# Antibody Fv designs against a UPF0147 family protein

The target is a UPF0147 family protein from a Candidatus Woesearchaeota archaeon.

Target sequence: MVGKKQVDQVIEFLSDLKEESGVPKNVKSKIQEIINSLHDRSDISIKINKALTNLEEIADDANMQSYTRTQIWNVISLLEKLAC

Starting Fv, numbered sequentially along each chain: VH: QVQLQQPGAELVKPGASVKLSCKASGYTFSGYIMHWVKQRPGHGLEWIGEIDLGEGTVNYNEKIQKKATLTADKSSSTAFMQLSSLTSEDSAVYYCARSRLSTFGDVWGAGTTVTVSS VL: DILLTQSPAILSVSPGERVSFSCRASQSVYFFLHWYQQRTNGSPRLLIKYAPGSHSGIPSRFSGSGSGTDFTLSINSVESEDIANYYCQQGSFDTTTFGSGTKLEIK

Predicted complex (target, then binder):
């Protein structure tokens, strides 16, 4: 099944990232929304594109630490490849 | 305390079968995936397969001859691997390891040493 | 199927030195690459998940890096307790693959 295992791994990765020290509350909340959208029963391409929109929005958050921002872009890059 | 308990050793004859157990404690059994990994003396780690302990879905390593059947008993929080038609090449340490959503093992059993000899 | 190639097979270093372990995947595993330590007669122990992530309870001298096909595990100051075999592992697809392993020896 294309992309399902990678989507599950993204969910686990985002869950760990959300709990890193120094992650602002608004960023934690938005990451959780992305996790929830990836769990949605929607078609896989739909939930990936929704997650991408939300990830790109928080990637510009000025309060985010450099490490967290870099990891968000790694997830964006992966999901873009899965959306093709 | 999260633990996976495996018996230490099994001695079996060529051609026989053995059923290895992995008893989980300290966590919600059905929320995880259980992996089985083989290690022959002096060799690296070889993934045998996995079982989703909630849904019961099983995936096996397609690169190797299938000798294993993976099952689980939720009521006893125990995963099982039955190895059939044993030969000397099946003499190894067999580990169970749990994972959540991904396929990395965050908790490992101590391993069961299976010795196949006449 | 994905092949993980670890090099070198044996690393021999002095205490306090920095050491790096290489793992190369035959195709992209993205950042879904994990590292394990296995001491003699011991079970594998998860060191690093999601290169370059971390795993709680692991000494800070261990770090991971890389993505795609080329990955590195590093120990910035090797201690005698680090004598072990080190394995990389991927699970990005329907199968799980371990690397061939690198043995760390202390001179």
């Amino acid at each position: 099944m294309v992309g399902k295992k990678q989507v599950d791994q993204v969910i686990e990765f985002l869950s760990d990232l959300k709990e890193e020290s120094g992650v602002p509350k608004n960023v934690k909340s938005k990451i959780q929304e992305i996790i929830n959208s990836l769990h949605d029963r929607s078609d896989i391409s739909i939930k990936i594109n929704k997650a991408l929109t939300n990830l790109e929005e928080i990637a510009d958050d000025a309060n985010m630490q450099s490490y967290t921002r870099t990891q968000i872009w790694n997830v964006i890059s992966l999901l873009e490849k899965l959306a093709c | 305390q999260v633990q996976l308990q495996q018996p230490g050793a099994e001695l079996v004859k060529p051609g026989a079968s053995v059923k290895l157990s992995c008893k989980a404690s300290g966590y919600t059994f059905s929320g995880y995936i259980m992996h089985w990994v083989k290690q022959r003396p002096g060799h690296g780690l070889e993934w045998i397969g996995e079982i989703d302990l909630g849904e019961g879905t099983v995936n096996y390593n397609e690169k190797i001859q299938k000798k294993a059947t993976l099952t689980a008993d939720k009521s006893s929080s125990t995963a099982f691997m039955q190895l059939s038609s044993l030969t000397s090449e099946d003499s190894a340490v067999y580990y169970c390891a749990r994972s959540r959503l991904s396929t990395f093992g965050d908790v490992w059993g101590a391993g069961t040493t299976v010795t196949v000899s006449s | 199927d994905i092949l993980l190639t670890q090099s070198p097979a044996i690393l021999s270093v002095s205490p306090g030195e920095r050491v790096s372990f290489s793992c190369r995947a035959s195709q992209s595993v993205y950042f879904f690459l994990h590292w394990y330590q296995q001491r003699t007669n011991g079970s594998p122990r998860l060191l690093i998940k999601y290169a370059p992530g971390s795993h709680s309870g692991i000494p800070s001298r261990f770090s991971g890096s890389g993505s795609g096909t080329d990955f590195t595990l590093s120990i910035n100051s090797v201690e005698s307790e680090d004598i072990a075999n080190y394995y990389c592992q991927q699970g990005s697809f329907d199968t799980t693959t371990f690397g061939s392993g690198t043995k760390l020896e202390i001179k």

All structures here are computed, and the effect of each mutation is inferred from those predictions rather than measured.

## The light-chain loops and their heavy-chain neighbors

The first step is light-chain Y30I+F32A+G91L. In the starting design, which is the running best, Y30 lies against target L78, F32 against target Q9 and L78, and the G91 backbone hydrogen-bonds to target Q9. Swapping in these mutations is predicted to leave a weaker binder. No reliable pose emerges. Removing both aromatic rings from L78 may be costly, but the mutations cannot be judged separately.

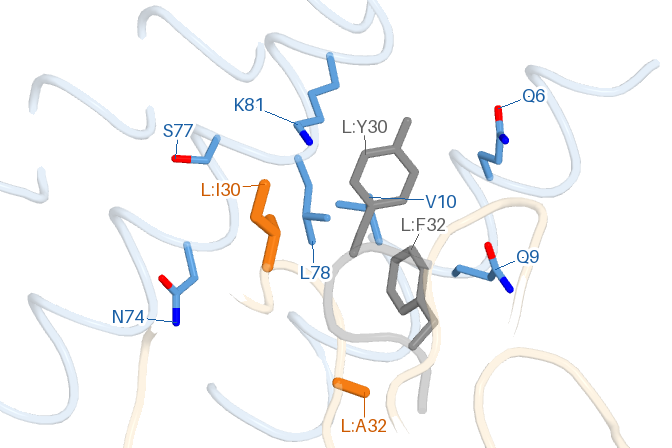
Light-chain Y30I and F32A near target Q9 and L78, with old side chains in gray, new ones in orange and target residues in blue. In every panel, a dashed line is a polar contact in that particular model; only those that persist from model to model count as bonds in the text.

Light-chain Y30N changes only the tyrosine beside target L78. In silico, affinity declines relative to the running best. The placement of the Fv becomes uncertain. A small polar amide is probably a poor partner for leucine, at least with the surrounding loop unchanged.

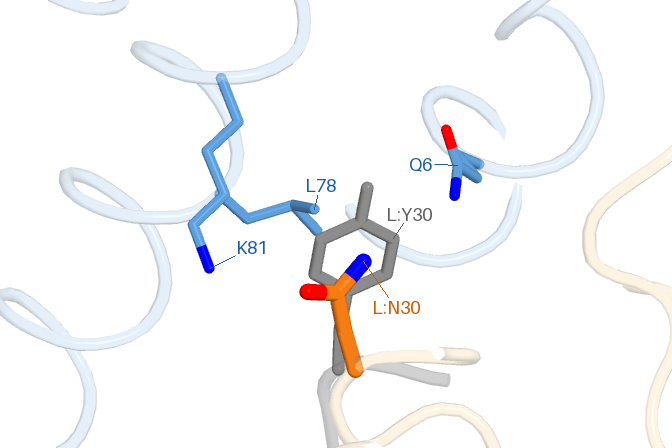
Light-chain Y30N near target Q6, L78 and K81.

Next, heavy-chain L101T+S102N is combined with light-chain Y50N. L101 rests on target D8 and E12, S102 grazes target Q9, and Y50 contacts target E12 and F13, hydrogen-bonding to E12. Applied to the running best, the set is predicted to be roughly binding-neutral and is not kept. Heavy-chain T101 and N102 both hydrogen-bond to E12, while light-chain N50 retains only F13. The backbone of light-chain S54 also gains a bond to target Y67. These gains may offset what the tyrosine supplied.

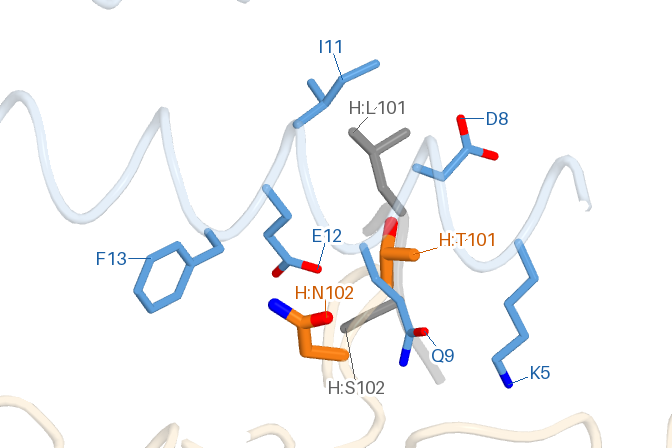
Heavy-chain L101T and S102N near target D8, Q9 and E12.

Heavy-chain S102P then comes with light-chain F31V+D94W. F31 sits against target F13, N74 and V75, whereas S102 only brushes target Q9, and D94 target M1 and K5. On this prediction, the combination would make binding weaker. The model cannot settle on a pose. Losing the F31 ring, constraining a loop with proline and adding a bulky tryptophan are all possible causes.

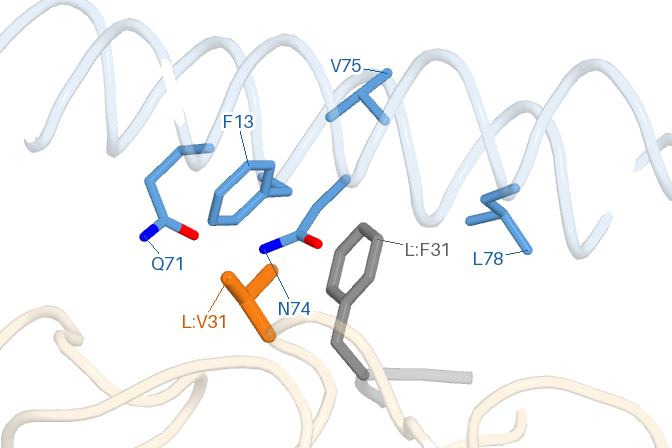
Light-chain F31V near target F13, N74 and V75.

Light-chain G91N adds a side chain where the backbone hydrogen-bonds to target Q9. There is reason to expect binding that is neither stronger nor weaker, so glycine stays. N91 keeps the backbone bond and adds a side-chain bond to Q9, while light-chain Y50 loses its packing against target E12. An extra hydrogen bond need not bring a net gain.

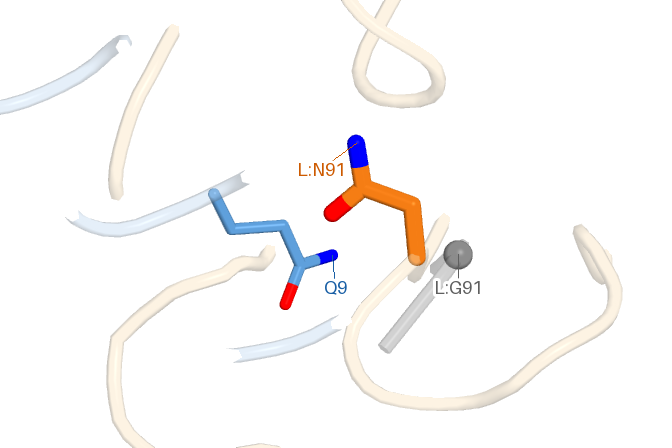
Light-chain G91N beside target Q9.

Light-chain Y50L replaces the tyrosine that contacts target F13 and hydrogen-bonds to target E12. As a result, predicted affinity decreases. Leucine still touches both residues but cannot make the hydrogen bond, and the pose shifts. Light-chain F93 gains contact with target Q6, but light-chain S92 loses its bond to Q6 and heavy-chain F104 leaves E12. The hydroxyl may help hold the Fv in position when no new polar contacts compensate.

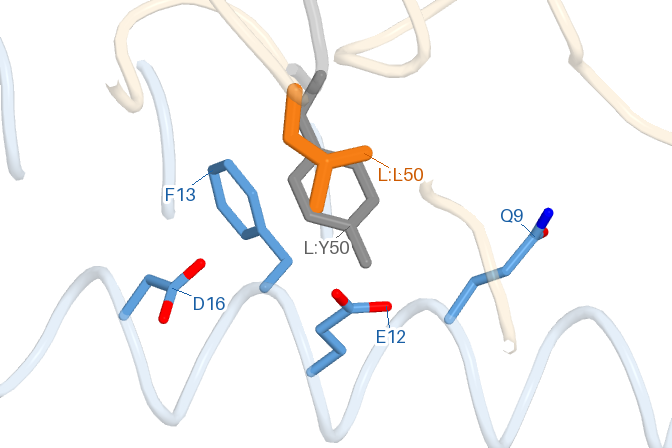
Light-chain Y50L near target E12, F13 and D16.

## The heavy-chain side of the interface

Heavy-chain F104W enlarges a CDR-H3 ring that leans on target E12. Swapping in tryptophan is expected to leave a weaker binder. With no dependable pose, contacts cannot explain the result, though the larger ring may fit poorly here.

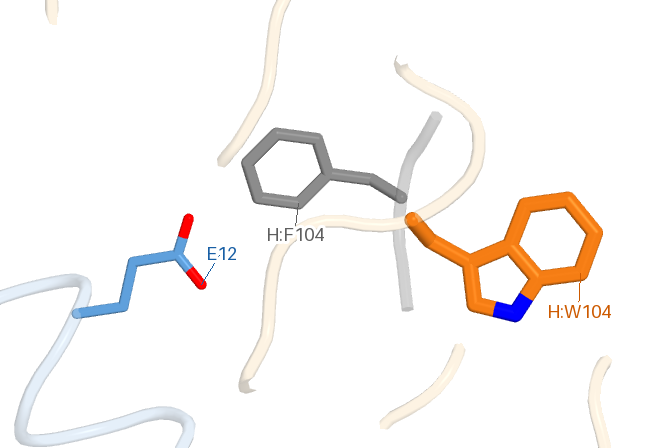
Heavy-chain F104W beside target E12.

Heavy-chain D52Y alters a CDR-H2 residue that has no consistent contact with the target. In silico, affinity is on par with the running best, and the mutation is not kept. Tyrosine makes no lasting contact either, so the position seems too distant to matter.

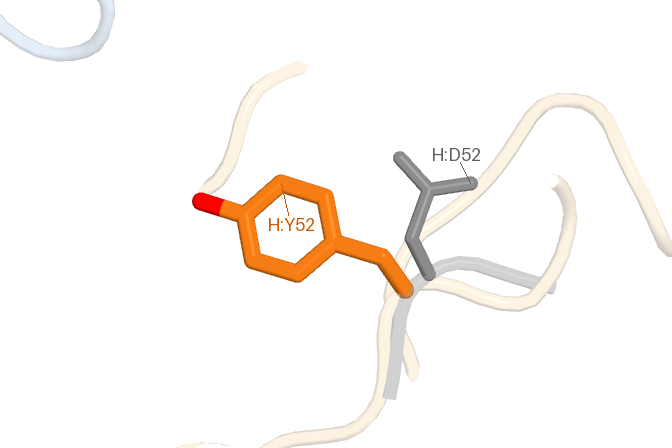
Heavy-chain D52Y, with no target residue close enough to draw.

## CDR-L2 and the loops around it

Light-chain P52M replaces a proline that only skims target Q71. Applied to the running best, it strongly favors predicted binding and is carried forward. M52 lies against target Y67, T70 and Q71, probably because its longer nonpolar side chain reaches a surface that proline cannot. The acidic side of the interface also rearranges. Heavy-chain R100 forms salt bridges with target E12 and D16, light-chain K49 gives up its bridge to D16, and heavy-chain F104 and light-chain Y50 stop packing against E12. Some of the benefit may come from this reorganization.

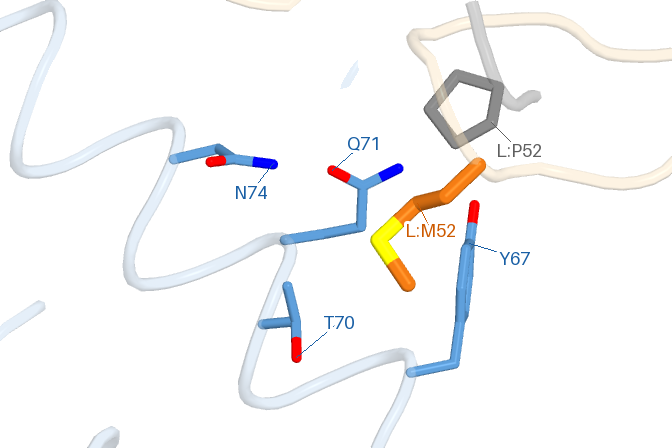
Light-chain P52M near target Y67, T70 and Q71.

On this new running best comes light-chain Y30I+Y50L+D94Y. Y30 now touches target L78 and K81, Y50 contacts target F13 and has a backbone hydrogen bond to target Q71, and D94 is marginally in touch with target K5. On this prediction, binding would be much weaker. No trustworthy pose is found. Y50L was unfavorable alone and may contribute, but its share is unknown.

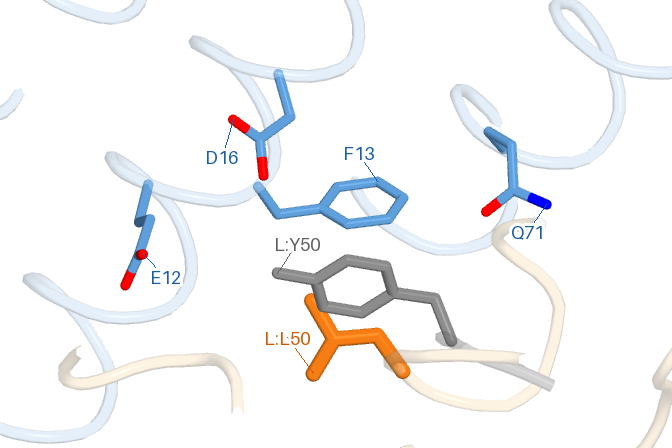
Light-chain Y50L near target E12, F13, D16 and Q71.

## CDR-L1, CDR-L3 and CDR-H3

Light-chain F31P removes the ring lying against target F13, N74 and V75. There is reason to expect much weaker binding. P31 retains only F13. Neighboring light-chain Y30 leaves target L78 and K81 for hydrogen bonds with target Q71 and N74, and heavy-chain R100 loses its salt bridge to target D16. In this setting, proline seems to redirect the tyrosine, leaving the nonpolar surface less well covered.

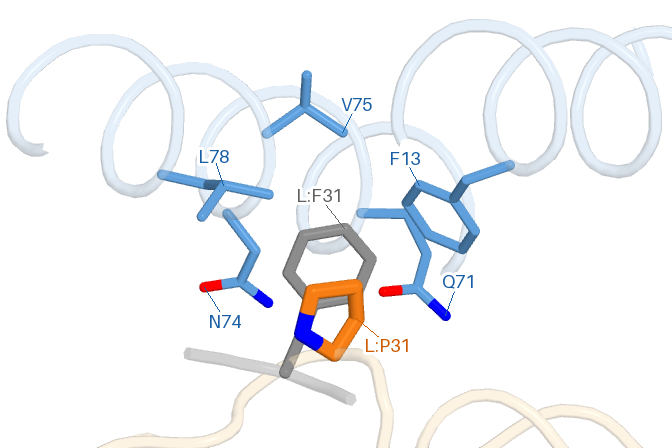
Light-chain F31P near target F13, N74, V75 and L78.

The next step joins heavy-chain L101D to light-chain Y30K+D94S. L101 touches target D8 and bonds through its backbone to target Q9 and E12, Y30 covers target L78 and K81, and D94 grazes target K5. As a result of these mutations, predicted affinity drops sharply. The pose is too uncertain to interpret. Both D101 and K30 would sit near target residues of like charge, but the step isolates neither.

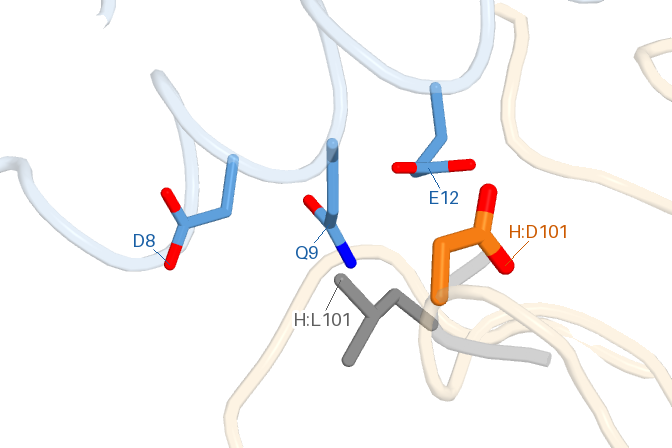
Heavy-chain L101D near target D8, Q9 and E12.

Light-chain S92F replaces a serine whose backbone hydrogen-bonds to target Q6. Swapping in phenylalanine is predicted to give a stronger binder, which becomes the running best. The ring lies against target Q6 and L78. It likely buries nonpolar surface that serine was too small to cover.

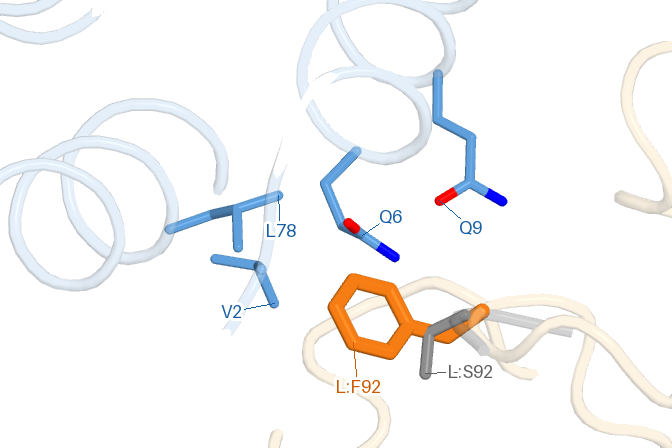
Light-chain S92F near target Q6, Q9 and L78.

Heavy-chain S102A is then combined with light-chain Y30G+F31P. S102 has no stable target contact, Y30 touches target L78 and K81, and F31 touches target F13, N74, V75 and L78. In silico, affinity improves over the running best, and all three mutations are carried forward.

Heavy-chain A102 contacts target E12 and bonds to it through the backbone. Light-chain G30 only brushes N74 and L78, P31 meets F13 and N74, and F32 gains target V10 and F13. The salt bridge to target K5 passes from light-chain D94 to heavy-chain E50. F31P was very unfavorable alone, so context matters: glycine may let the loop accommodate proline, while light-chain F92 now helps cover L78. No single mutation can take the credit.

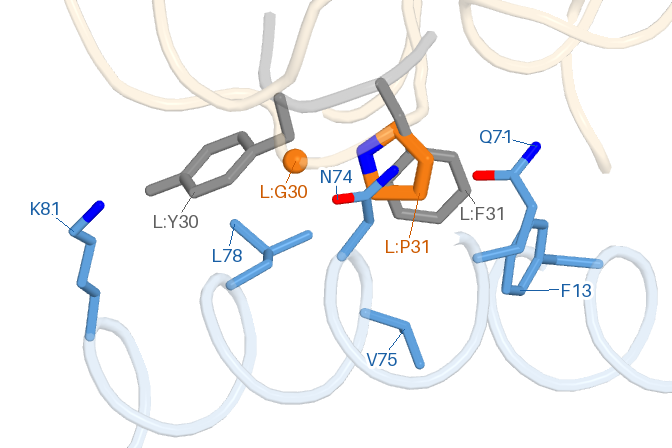
Light-chain Y30G and F31P near target F13, N74, L78 and K81.

Heavy-chain L101D now comes alone, where leucine touches target D8 and its backbone bonds to target E12. Applied to the running best, it is predicted to be about binding-neutral, and leucine stays. D101 preserves both contacts despite bringing negative charge close to these acidic residues. The position may work mainly through its backbone. This also casts doubt on L101D as the sole cause of the earlier loss, though the background differs.

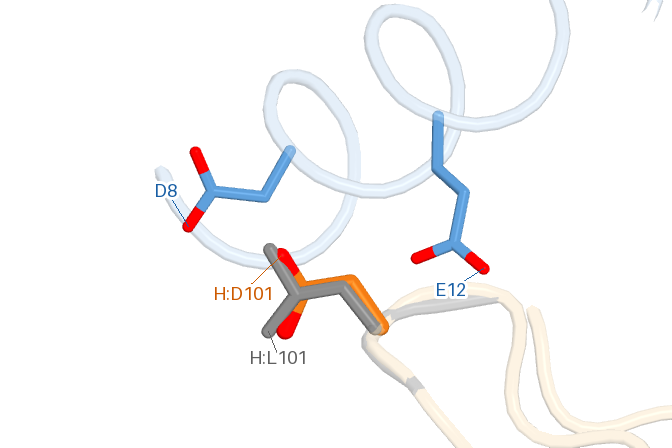
Heavy-chain L101D beside target D8 and E12.

Light-chain F32L shrinks a side chain that spans target Q9, V10, F13 and L78. On this prediction, binding would be weaker. L32 keeps only F13. Nonpolar character alone appears insufficient, and the breadth of the ring is probably what connects these residues.

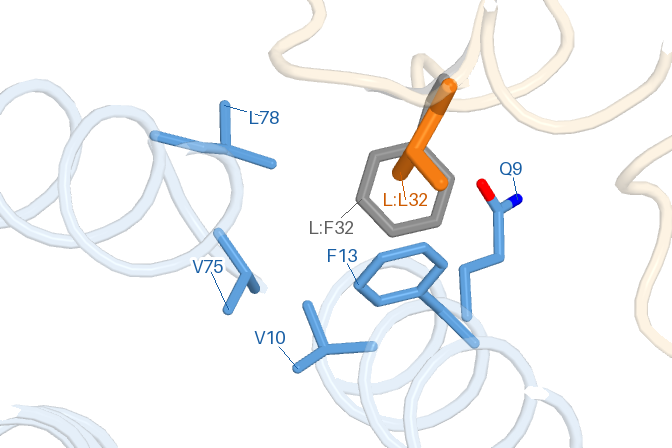
Light-chain F32L near target Q9, V10, F13 and L78.

## CDR-L2 beside target F13 and Q71

Light-chain Y50L returns in the current background, where tyrosine contacts target F13 and D16, hydrogen-bonds to D16 and makes a backbone bond to target Q71. There is reason to expect weaker binding. Leucine keeps F13 and Q71 but loses D16, which a new contact between heavy-chain L101 and target Q9 apparently cannot offset. As before, the likely cost is a lost hydrogen bond to an acidic side chain.

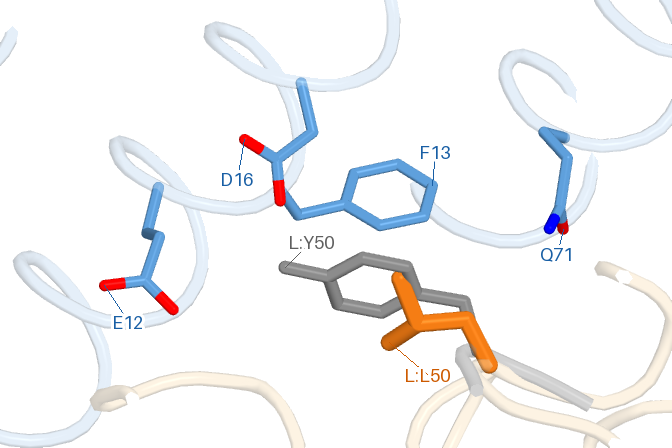
Light-chain Y50L near target F13, D16 and Q71.

Light-chain M52L changes the methionine resting against target Y67, T70 and Q71. Predicted affinity holds, and methionine is retained. Leucine reaches the same residues, suggesting that this patch needs nonpolar bulk more than methionine in particular.

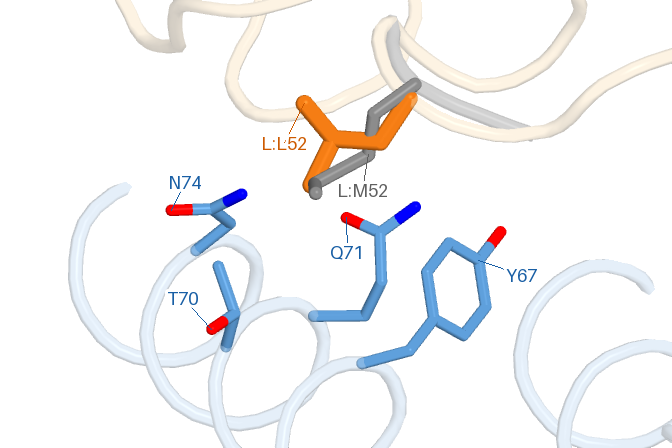
Light-chain M52L near target Y67, T70 and Q71.

## What the target wants

The best design overall carries heavy-chain S102A and light-chain Y30G+F31P+P52M+S92F. Its modelled interface is confident, and it is predicted to bind far better than the starting Fv.

Final sequence: VH: QVQLQQPGAELVKPGASVKLSCKASGYTFSGYIMHWVKQRPGHGLEWIGEIDLGEGTVNYNEKIQKKATLTADKSSSTAFMQLSSLTSEDSAVYYCARSRLATFGDVWGAGTTVTVSS VL: DILLTQSPAILSVSPGERVSFSCRASQSVGPFLHWYQQRTNGSPRLLIKYAMGSHSGIPSRFSGSGSGTDFTLSINSVESEDIANYYCQQGFFDTTTFGSGTKLEIK

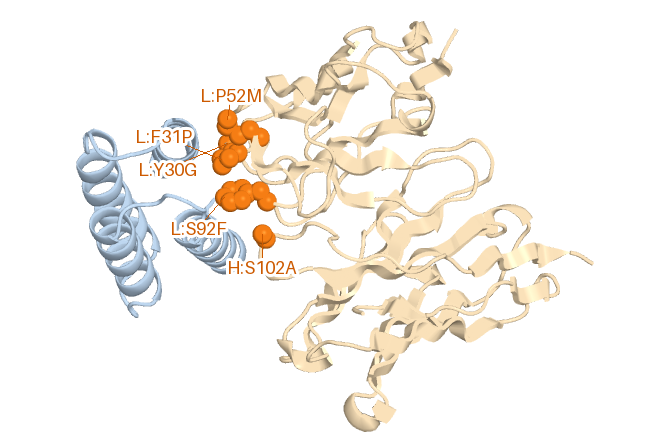
The whole final complex, with the target in pale blue, the binder in pale orange and side chains that differ from the start as orange spheres.

The predictions favor broad nonpolar coverage of the target's helices. Light-chain F32 spans target Q9, V10, F13 and L78, and light-chain F92 covers target Q6, Q9, V10, L78 and L82, so both positions suit an aromatic ring. Target Y67, T70 and Q71 favor methionine or leucine at light-chain 52, where replacing proline gave the largest predicted gain.

The target's charged residues are met by polar partners: light-chain Y50 hydrogen-bonds to D16, heavy-chain R100 pairs with E12, and heavy-chain E50 pairs with K5, although R100 and E50 were never varied. Backbone bonds run from heavy-chain 101 and 102 to target E12, and from light-chain 91 to 94 to target K5, Q6 and Q9. Side-chain changes at heavy-chain 101 and light-chain 91 can be tolerated, but the extra polar contacts tried there bring no net predicted gain.

The predictions argue against leucine at light-chain 32 or 50 and, in the starting background, against asparagine at light-chain 30 or tryptophan at heavy-chain 104. Light-chain P31 is favored only in the company of light-chain G30 and F92 and heavy-chain A102, so these are best carried over together.